# Tuning a Minibinder for TsaE, Swap by Swap

TsaE is a bacterial protein that helps make threonylcarbamoyladenosine, a tRNA modification. The site considered here combines loops, short helical stretches and a strand.

Target sequence: MNYKIKTDSEEQTRAIARKIGERLVARDVILLEGDLGAGKTTFTKGLAEGLEIPQMVKSPTFTIVREYTKGRLPLYHMDVYRLEDADDDLGLEEYFQGSGVSVVEWAHFIAADLPKEYIRVTLKHVAEHVREMEVEPVGERYETLCSEVFGK

Starting binder, 77 residues long: QSEDERERRIRELEIAEEFLEFALELFRKQYIAHKKEMKKKGASKEAYKEFKKQYRREFRELVRLLQAIEEELEELQ

Co-folded model of the target and the binder:
């Protein structure tokens, strides 16, 4: 079951992400999709708040991965956009099997190496300060998590 | 502690950051090229696993070093 949510501010996007982040456990995987300016960094900041990470969250640049280890769980923030060979695994799967939570931007470039279960979050720019968020839980754990965040 | 020492440290970190970014990009390209060569030569599953393990260890060390540099730059600026 997919959830569609419209947000009217960065704060609303971050608040939703924080509720998700508060419920994450080790080895949880979030796939984060959207064009530049769609709110991906805002969403990731919200997740980090829910994980109690005090560091400033930045999108990875040349590193492909940023690690944040000062919160309740490690957060591994990945951006695979710069990969030229979409069917190659660069060894990033070790993060999925580790002790933290993984957030993966542009995950379709590594689709064959992704875990079978995850939350897919797609962000779209609608208007100034208005975004649309589609949340797709894949797997029983993530269906339960999303039902707690979005359902009653 | 002095302003001159702070400015010198910032410049040193910026130079190191630039160098490491270039090295990381080169390292990734070498990994991809070597992986393709192993695939063409029919490398065993065990050789492939060992190659990935070694690469992952080195890659992760570079990532952590670069991130530590960026964090120190943020504290100094």
């Amino acid at each position: 079951m997919n959830y569609k949510i419209k947000t009217d501010s960065e704060e609303q996007t971050r608040a939703i992400a924080r509720k998700i982040g508060e419920r994450l456990v080790a080895r949880d995987v979030i796939l984060l999709e959207g064009d530049l300016g769609a709110g991906k960094t805002t969403f990731t900041k919200g997740l980090a708040e829910g994980l109690e990470i005090p560091q400033m969250v930045k999108s990875p640049t040349f590193t492909i991965v940023r690690e944040y280890t000062k919160g309740r769980l490690p957060l591994y923030h990945m951006d695979v956009y710069r990969l030229e060979d979409a069917d190659d695994d660069l060894g990033l799967e070790e993060y999925f099997q580790g002790s933290g939570v993984s957030v993966v931007e542009w995950a379709h470039f590594i689709a064959a190496d992704l875990p079978k279960e995850y939350i897919r979050v797609t962000l779209k720019h609608v208007a100034e300060h208005v975004r649309e968020m589609e949340v797709e839980p894949v797997g029983e754990r993530y269906e339960t998590l999303c039902s707690e965040v979005f359902g009653k | 502690q002095s302003e001159d020492e702070r400015e010198r440290r910032i410049r040193e970190l910026e130079i190191a950051e630039e160098f490491l970014e270039f090295a990381l990009e080169l390292f990734r390209k070498q990994y991809i090229a070597h992986k393709k060569e192993m695939k063409k030569k029919g490398a065993s599953k065990e050789a492939y696993k060992e190659f990935k393990k070694q690469y992952r260890r080195e890659f992760r060390e570079l990532v952590r070093l670069l991130q530590a540099i960026e964090e120190e730059l943020e504290e100094l600026q």

Every structure, gain, loss and tie below is a computational estimate rather than a measurement. Each step changes the baseline, the best design so far. The starting binder cannot be placed reliably on TsaE.

## Step 1: L24Q, K52F and L66M

Q: Do L24Q, K52F and L66M impair binding?

A: Yes, predicted binding is impaired. With one swap in the binder's first helix and two in its second, placement remains uncertain, so contacts cannot explain the loss. The baseline stays.

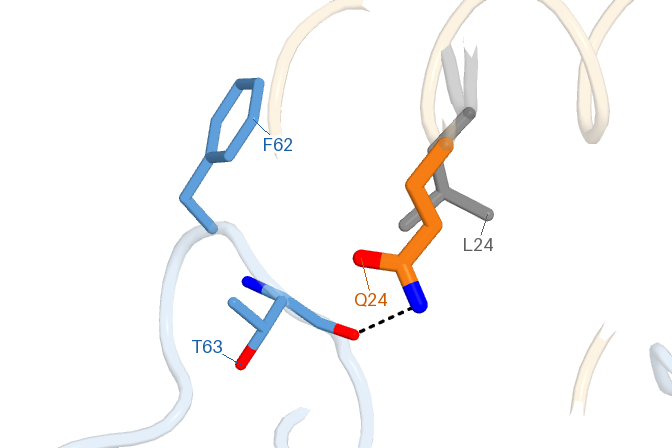
Binder swap L24Q near target F62 and T63, with the old side chain gray, the new one orange and target residues blue. Throughout, dashed lines are the polar contacts of just the one model drawn; the discussion ignores those that don't recur across predictions.

## Step 2: R28E and E74L

Q: Can the variant with R28E and E74L out-bind the baseline?

A: No, it is predicted to fall short. Reversing a charge in helix 1 and removing one in helix 2 still gives no dependable interface to interpret. Both swaps are dropped.

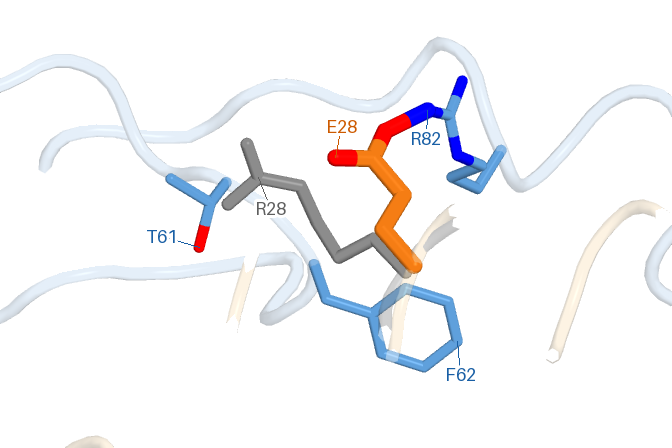
R28E near target T61, F62 and R82, with the old binder laid onto the new pose.

## Step 3: E25I and Y31Q

Q: Suppose E25I and Y31Q were present. Would this be a poorer binder?

A: No, it is modelled as a better one, and a credible pose emerges. In helix 1, binder I25 rests against target F62, while binder Q31 makes no lasting contact. An aromatic ring plausibly prefers a hydrophobic neighbour to a charged one, though neither swap is tested alone. Both carry forward.

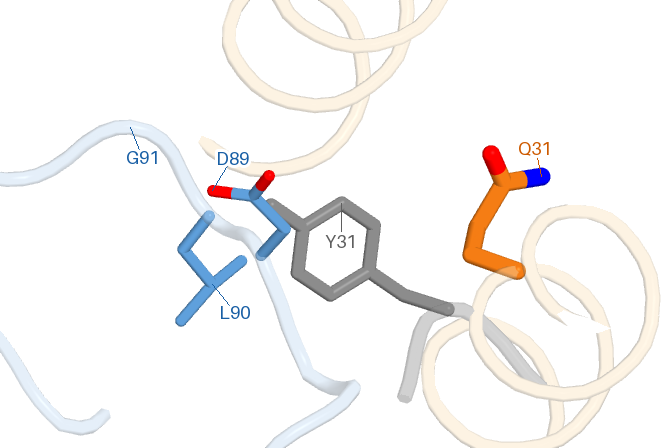
Y31Q near target D89, L90 and G91.

## Step 4: F59N and L66E

Q: Is the variant with F59N and L66E worse at binding than the baseline?

A: Yes, it is computed to be worse. In the baseline's helix 2, F59 nestles against target I64 and L90, and binder L66 grazes target T63. With polar replacements the pose becomes uncertain, perhaps because hydrophobic packing is lost. Neither is kept.

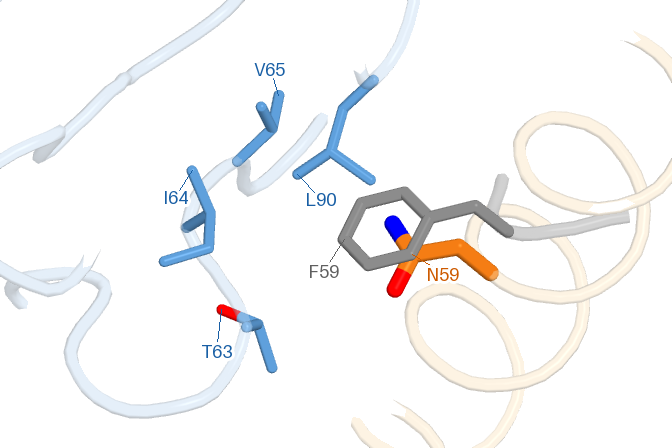
F59N near target T63, I64, V65 and L90.

## Step 5: Y55H, F59M and R60F

Q: Do Y55H, F59M and R60F impair binding?

A: Yes, predicted binding is severely impaired. Binder Y55 normally hydrogen-bonds to target D88 and joins binder F59 against target L90. Binder R60 forms a salt bridge with target E67 and a hydrogen bond with target Y95. Changing all three probably strips helix 2 of too much support, and no reliable pose remains. The baseline stands.

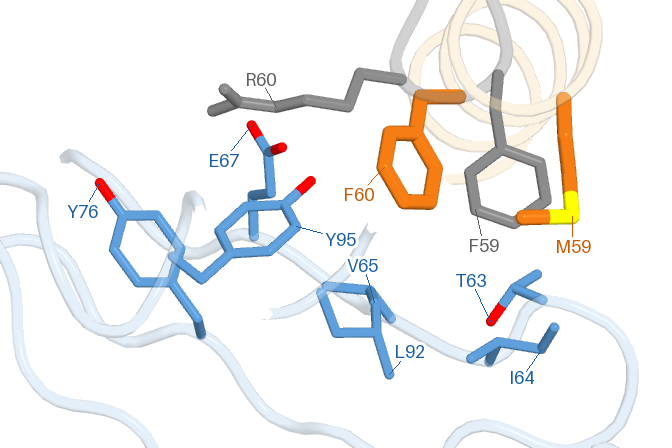
R60F and F59M near target I64, V65, E67, L92 and Y95.

## Step 6: K35W and K36N

Q: Can the variant with K35W and K36N out-bind the baseline?

A: No, it is expected to fall short. These helix 1 lysines pair with target D89 and D85, respectively. Neutral replacements cannot form those salt bridges, which may explain why placement becomes doubtful. The lysines stay.

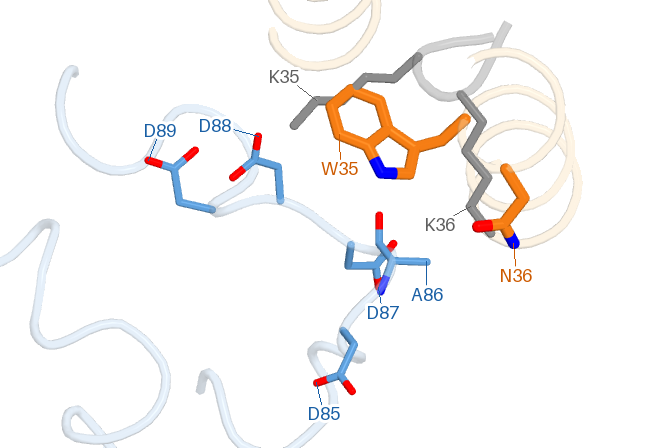
K35W and K36N beside target residues D85 through D89.

## Step 7: I25V and Q31N

Q: Suppose I25V and Q31N were present. Would binding suffer?

A: No, it is predicted to improve. Binder V25 still meets target F62, and binder N31 has no steady partner. Elsewhere, binder L24 reaches target T63, binder K35 hydrogen-bonds to target D87's backbone, and the salt bridge to target D89 passes from binder K35 to R56. The shorter side chains may let the binder settle differently. Both are kept.

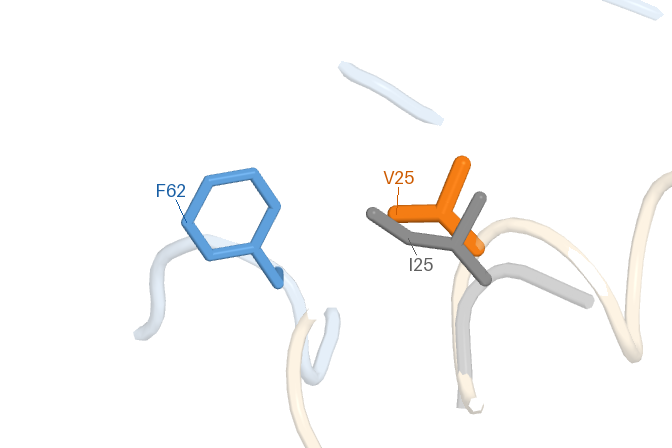
I25V beside target F62.

## Step 8: V25L, Y55T and E74D

Q: Does the variant with V25L, Y55T and E74D bind worse than the baseline?

A: No, its computed binding is better. Binder L25 only brushes target F62, binder T55 keeps target L90 but loses tyrosine's hydrogen bond, and binder D74 preserves a salt bridge to target K58. The gain may lie elsewhere: binder R28 now meets target L90, and binder K35 and K52 pair with target D89 and E93. All three swaps carry forward.

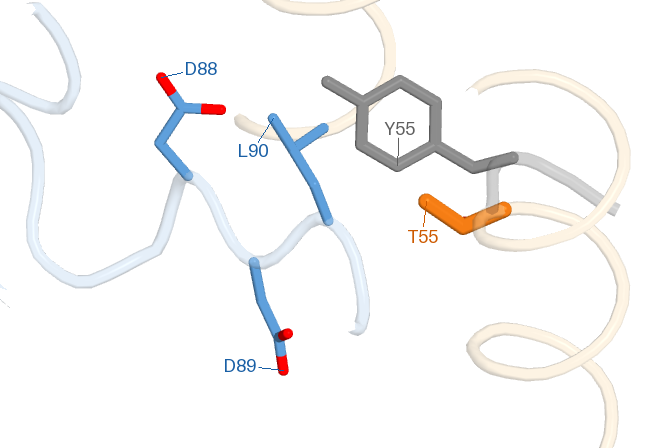
Y55T near target D88, D89 and L90.

## Step 9: R28Y and K39Q

Q: Do R28Y and K39Q impair binding?

A: Yes, modelled binding weakens. Binder Y28 lies against target I64, L83 and L90, but the salt bridges from binder R28 to target D88 and binder K39 to target D87 vanish. Binder I32 also leaves this acidic loop. A looser hold there may be the cost, and both swaps are discarded.

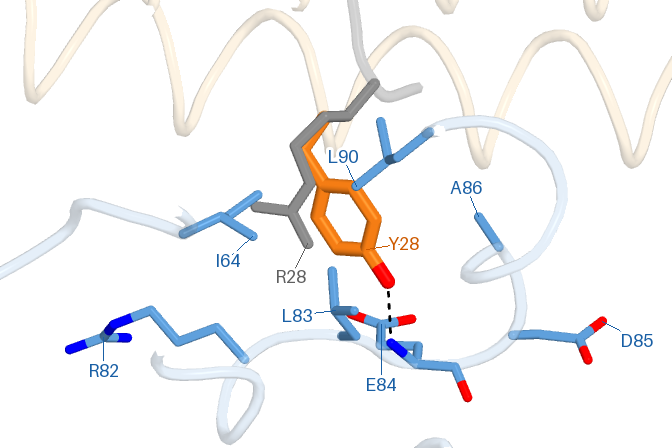
R28Y near target I64, R82, L83, E84 and L90.

## Step 10: F27M and N31Q

Q: Can the variant with F27M and N31Q out-bind the baseline?

A: No, it is predicted to fall far short. In the baseline, F27 skims target L90, and binder N31 now hydrogen-bonds to target D89's backbone. The variant has no trustworthy placement. Longer glutamine might misalign that bond, or the lost ring might matter. Neither swap stays.

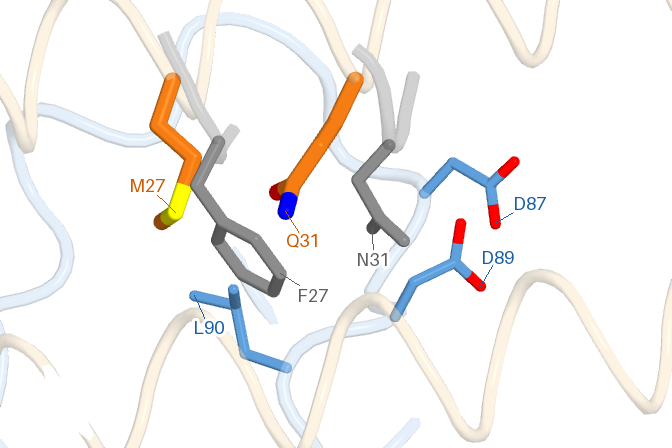
N31Q and F27M near target D87, D89 and L90.

## Step 11: L24Q

Q: Suppose L24Q alone were added. Would this be a poorer binder?

A: No, it is expected to be a better one. Binder L24 leans on target F62, whereas Q24 sits against target I64 and hydrogen-bonds to the backbone of target I64 and V65. Its amide likely satisfies backbone groups that leucine cannot. The same swap is part of step 1's loss, so context appears to matter. Here it joins the baseline.

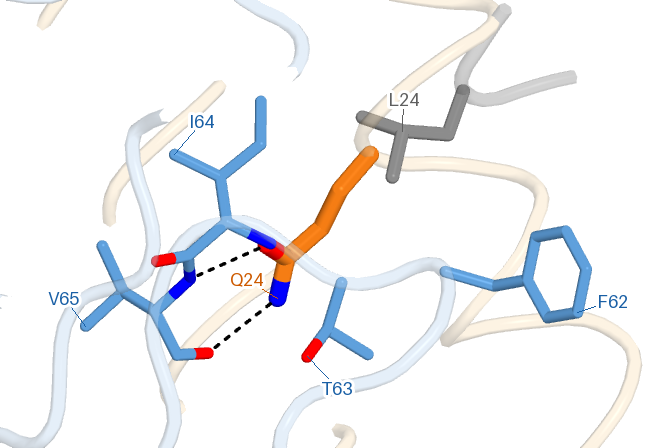
L24Q beside target F62, T63, I64 and V65.

## Step 12: E71Q and D74S

Q: Is the variant with E71Q and D74S worse at binding?

A: No, it is predicted to be about equivalent. Near the end of helix 2, binder Q71 keeps contact with target K70 and adds a hydrogen bond to target T69. Binder S74 touches target Q55 more lightly than aspartate does. These effects may cancel, and the baseline holds.

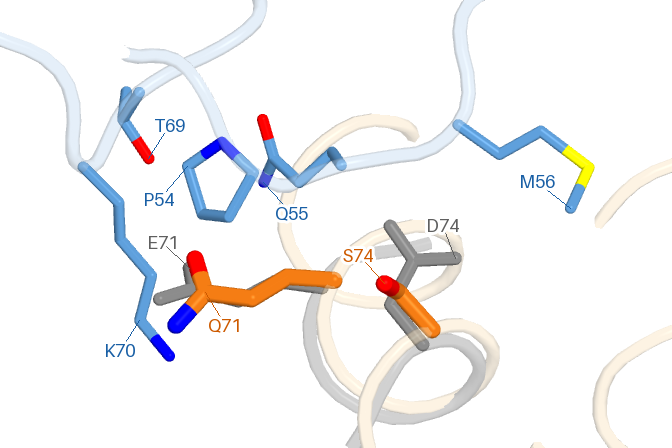
E71Q and D74S near target P54, Q55, M56, T69 and K70.

## Step 13: R28H and E71A

Q: Do R28H and E71A impair binding?

A: No, they improve predicted binding. Binder H28 stays against target L83 and D88, although arginine's salt bridge and hydrogen bond disappear. Binder A71 trades packing against target K70 for a hydrogen bond from its own backbone, and binder K35 regains its bond to target D87's backbone. Smaller side chains may ease the fit, but their separate contributions are unknown. Both are adopted.

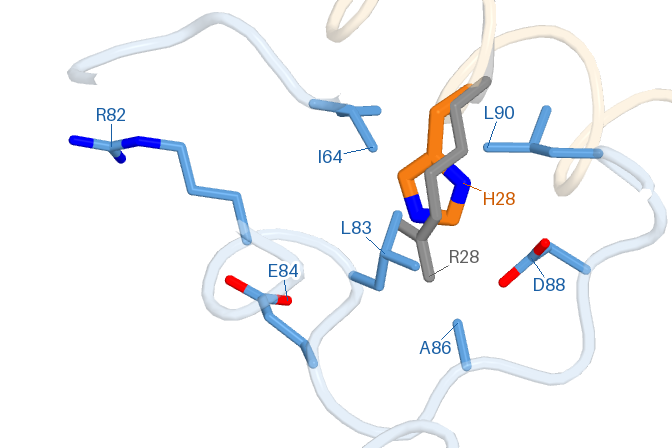
R28H near target I64, L83, D88 and L90.

## Step 14: K35S and Q67V

Q: Can the variant with K35S and Q67V out-bind the baseline?

A: No, its modelled binding falls short. Binder K35 forms salt bridges with target D87 and D89, while short, neutral serine finds no lasting partner. Binder V67 still meets target E67 but lacks glutamine's hydrogen bond to target T69. These lost polar contacts are the likely cause, and both swaps are dropped.

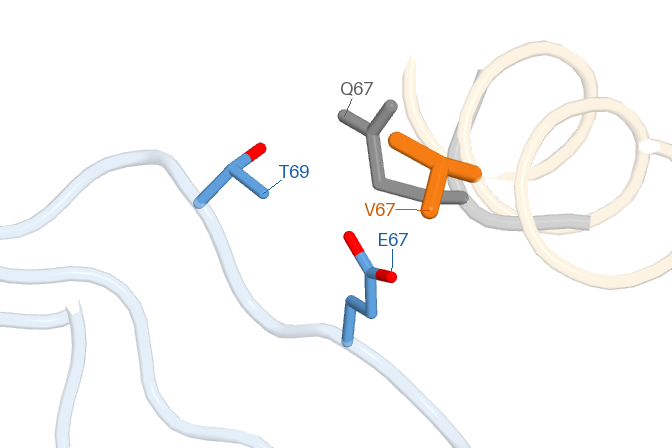
Q67V beside target E67 and T69.

## Step 15: R56A and I69V

Q: Suppose R56A and I69V were present. Would this be a poorer binder?

A: No, it is computed to be about as good. Binder R56's salt bridges to target E93 and E94 give way to glancing contacts, and binder position 69 has no steady partner either way. Salt bridges can contribute little when water competes for the charges, as may happen here. The baseline is unchanged.

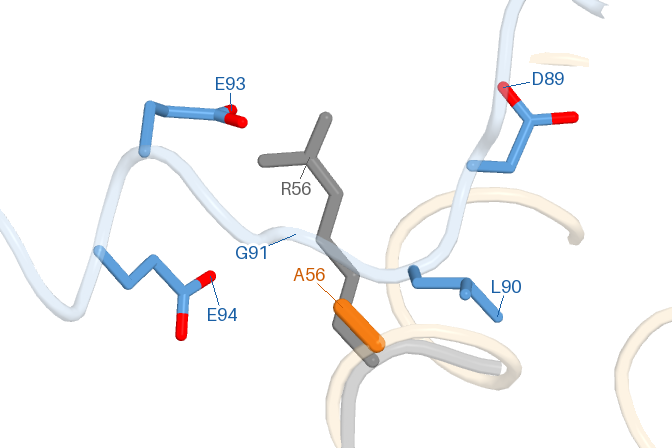
R56A near target G91, E93 and E94.

## Step 16: K29Y and Q67G

Q: Is the variant with K29Y and Q67G worse at binding?

A: No, the prediction is roughly a tie. Binder Y29 grazes target R82, where lysine has no regular contact, and binder G67 loses the hydrogen bond to target T69. That hints that binder K35 matters more in step 14, although new contacts here, including binder K39 with target D87, may compensate. Neither swap is kept.

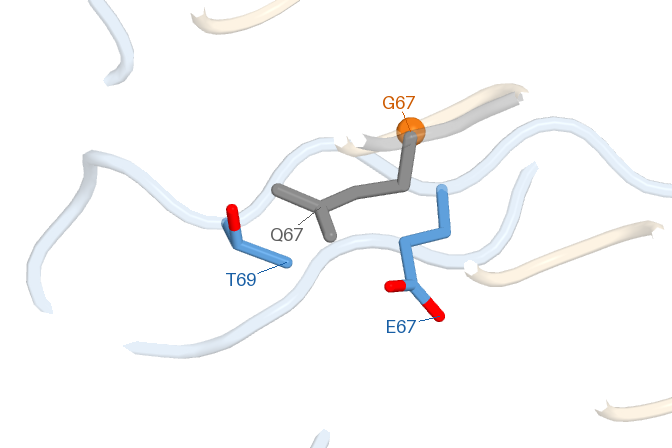
Q67G beside target E67 and T69.

## The resulting design

The best design comes from step 13 and is predicted to bind far better than the start. Its net swaps are L24Q, E25L, R28H, Y31N, Y55T, E71A and E74D.

Final sequence: QSEDERERRIRELEIAEEFLEFAQLLFHKQNIAHKKEMKKKGASKEAYKEFKKQTRREFRELVRLLQAIEAELDELQ

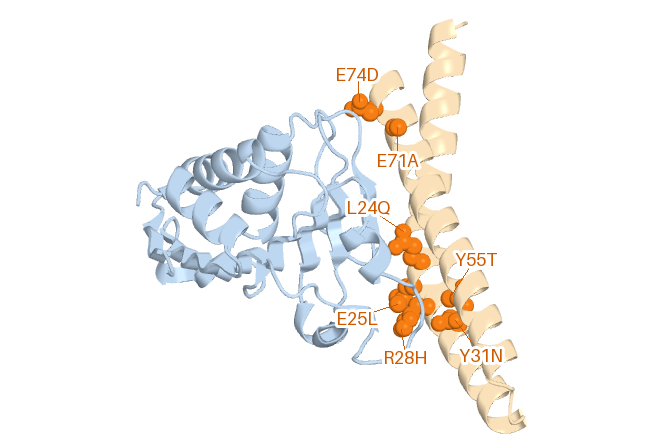
The final complex, with the target pale blue, the binder pale orange and side chains that differ from the start as orange spheres.

## What TsaE wants from a binder

The predictions favor a hydrophobic centre: binder F22 against target F62, binder F27 and F59 against target L90, and binder V63 against target V65 and Y95. Alongside it, they favor glutamine at binder position 24 to bond with the target backbone, the only gain traced to a single swap.

At the edges, they favor complementary charges, with binder K35 facing target D87 and D89, and binder E17, E21 and E70 around target R66. Grouped swaps suggest an aliphatic residue at binder position 25, histidine at 28, asparagine at 31, and small side chains at 55 and 71. Binder positions 56 and 67 appear more forgiving.

The predictions argue against removing binder K35's charge or replacing binder F59, and most strongly against the combinations F27M with N31Q and Y55H with F59M and R60F. Each warning comes from swaps made together, so no single residue is proven essential.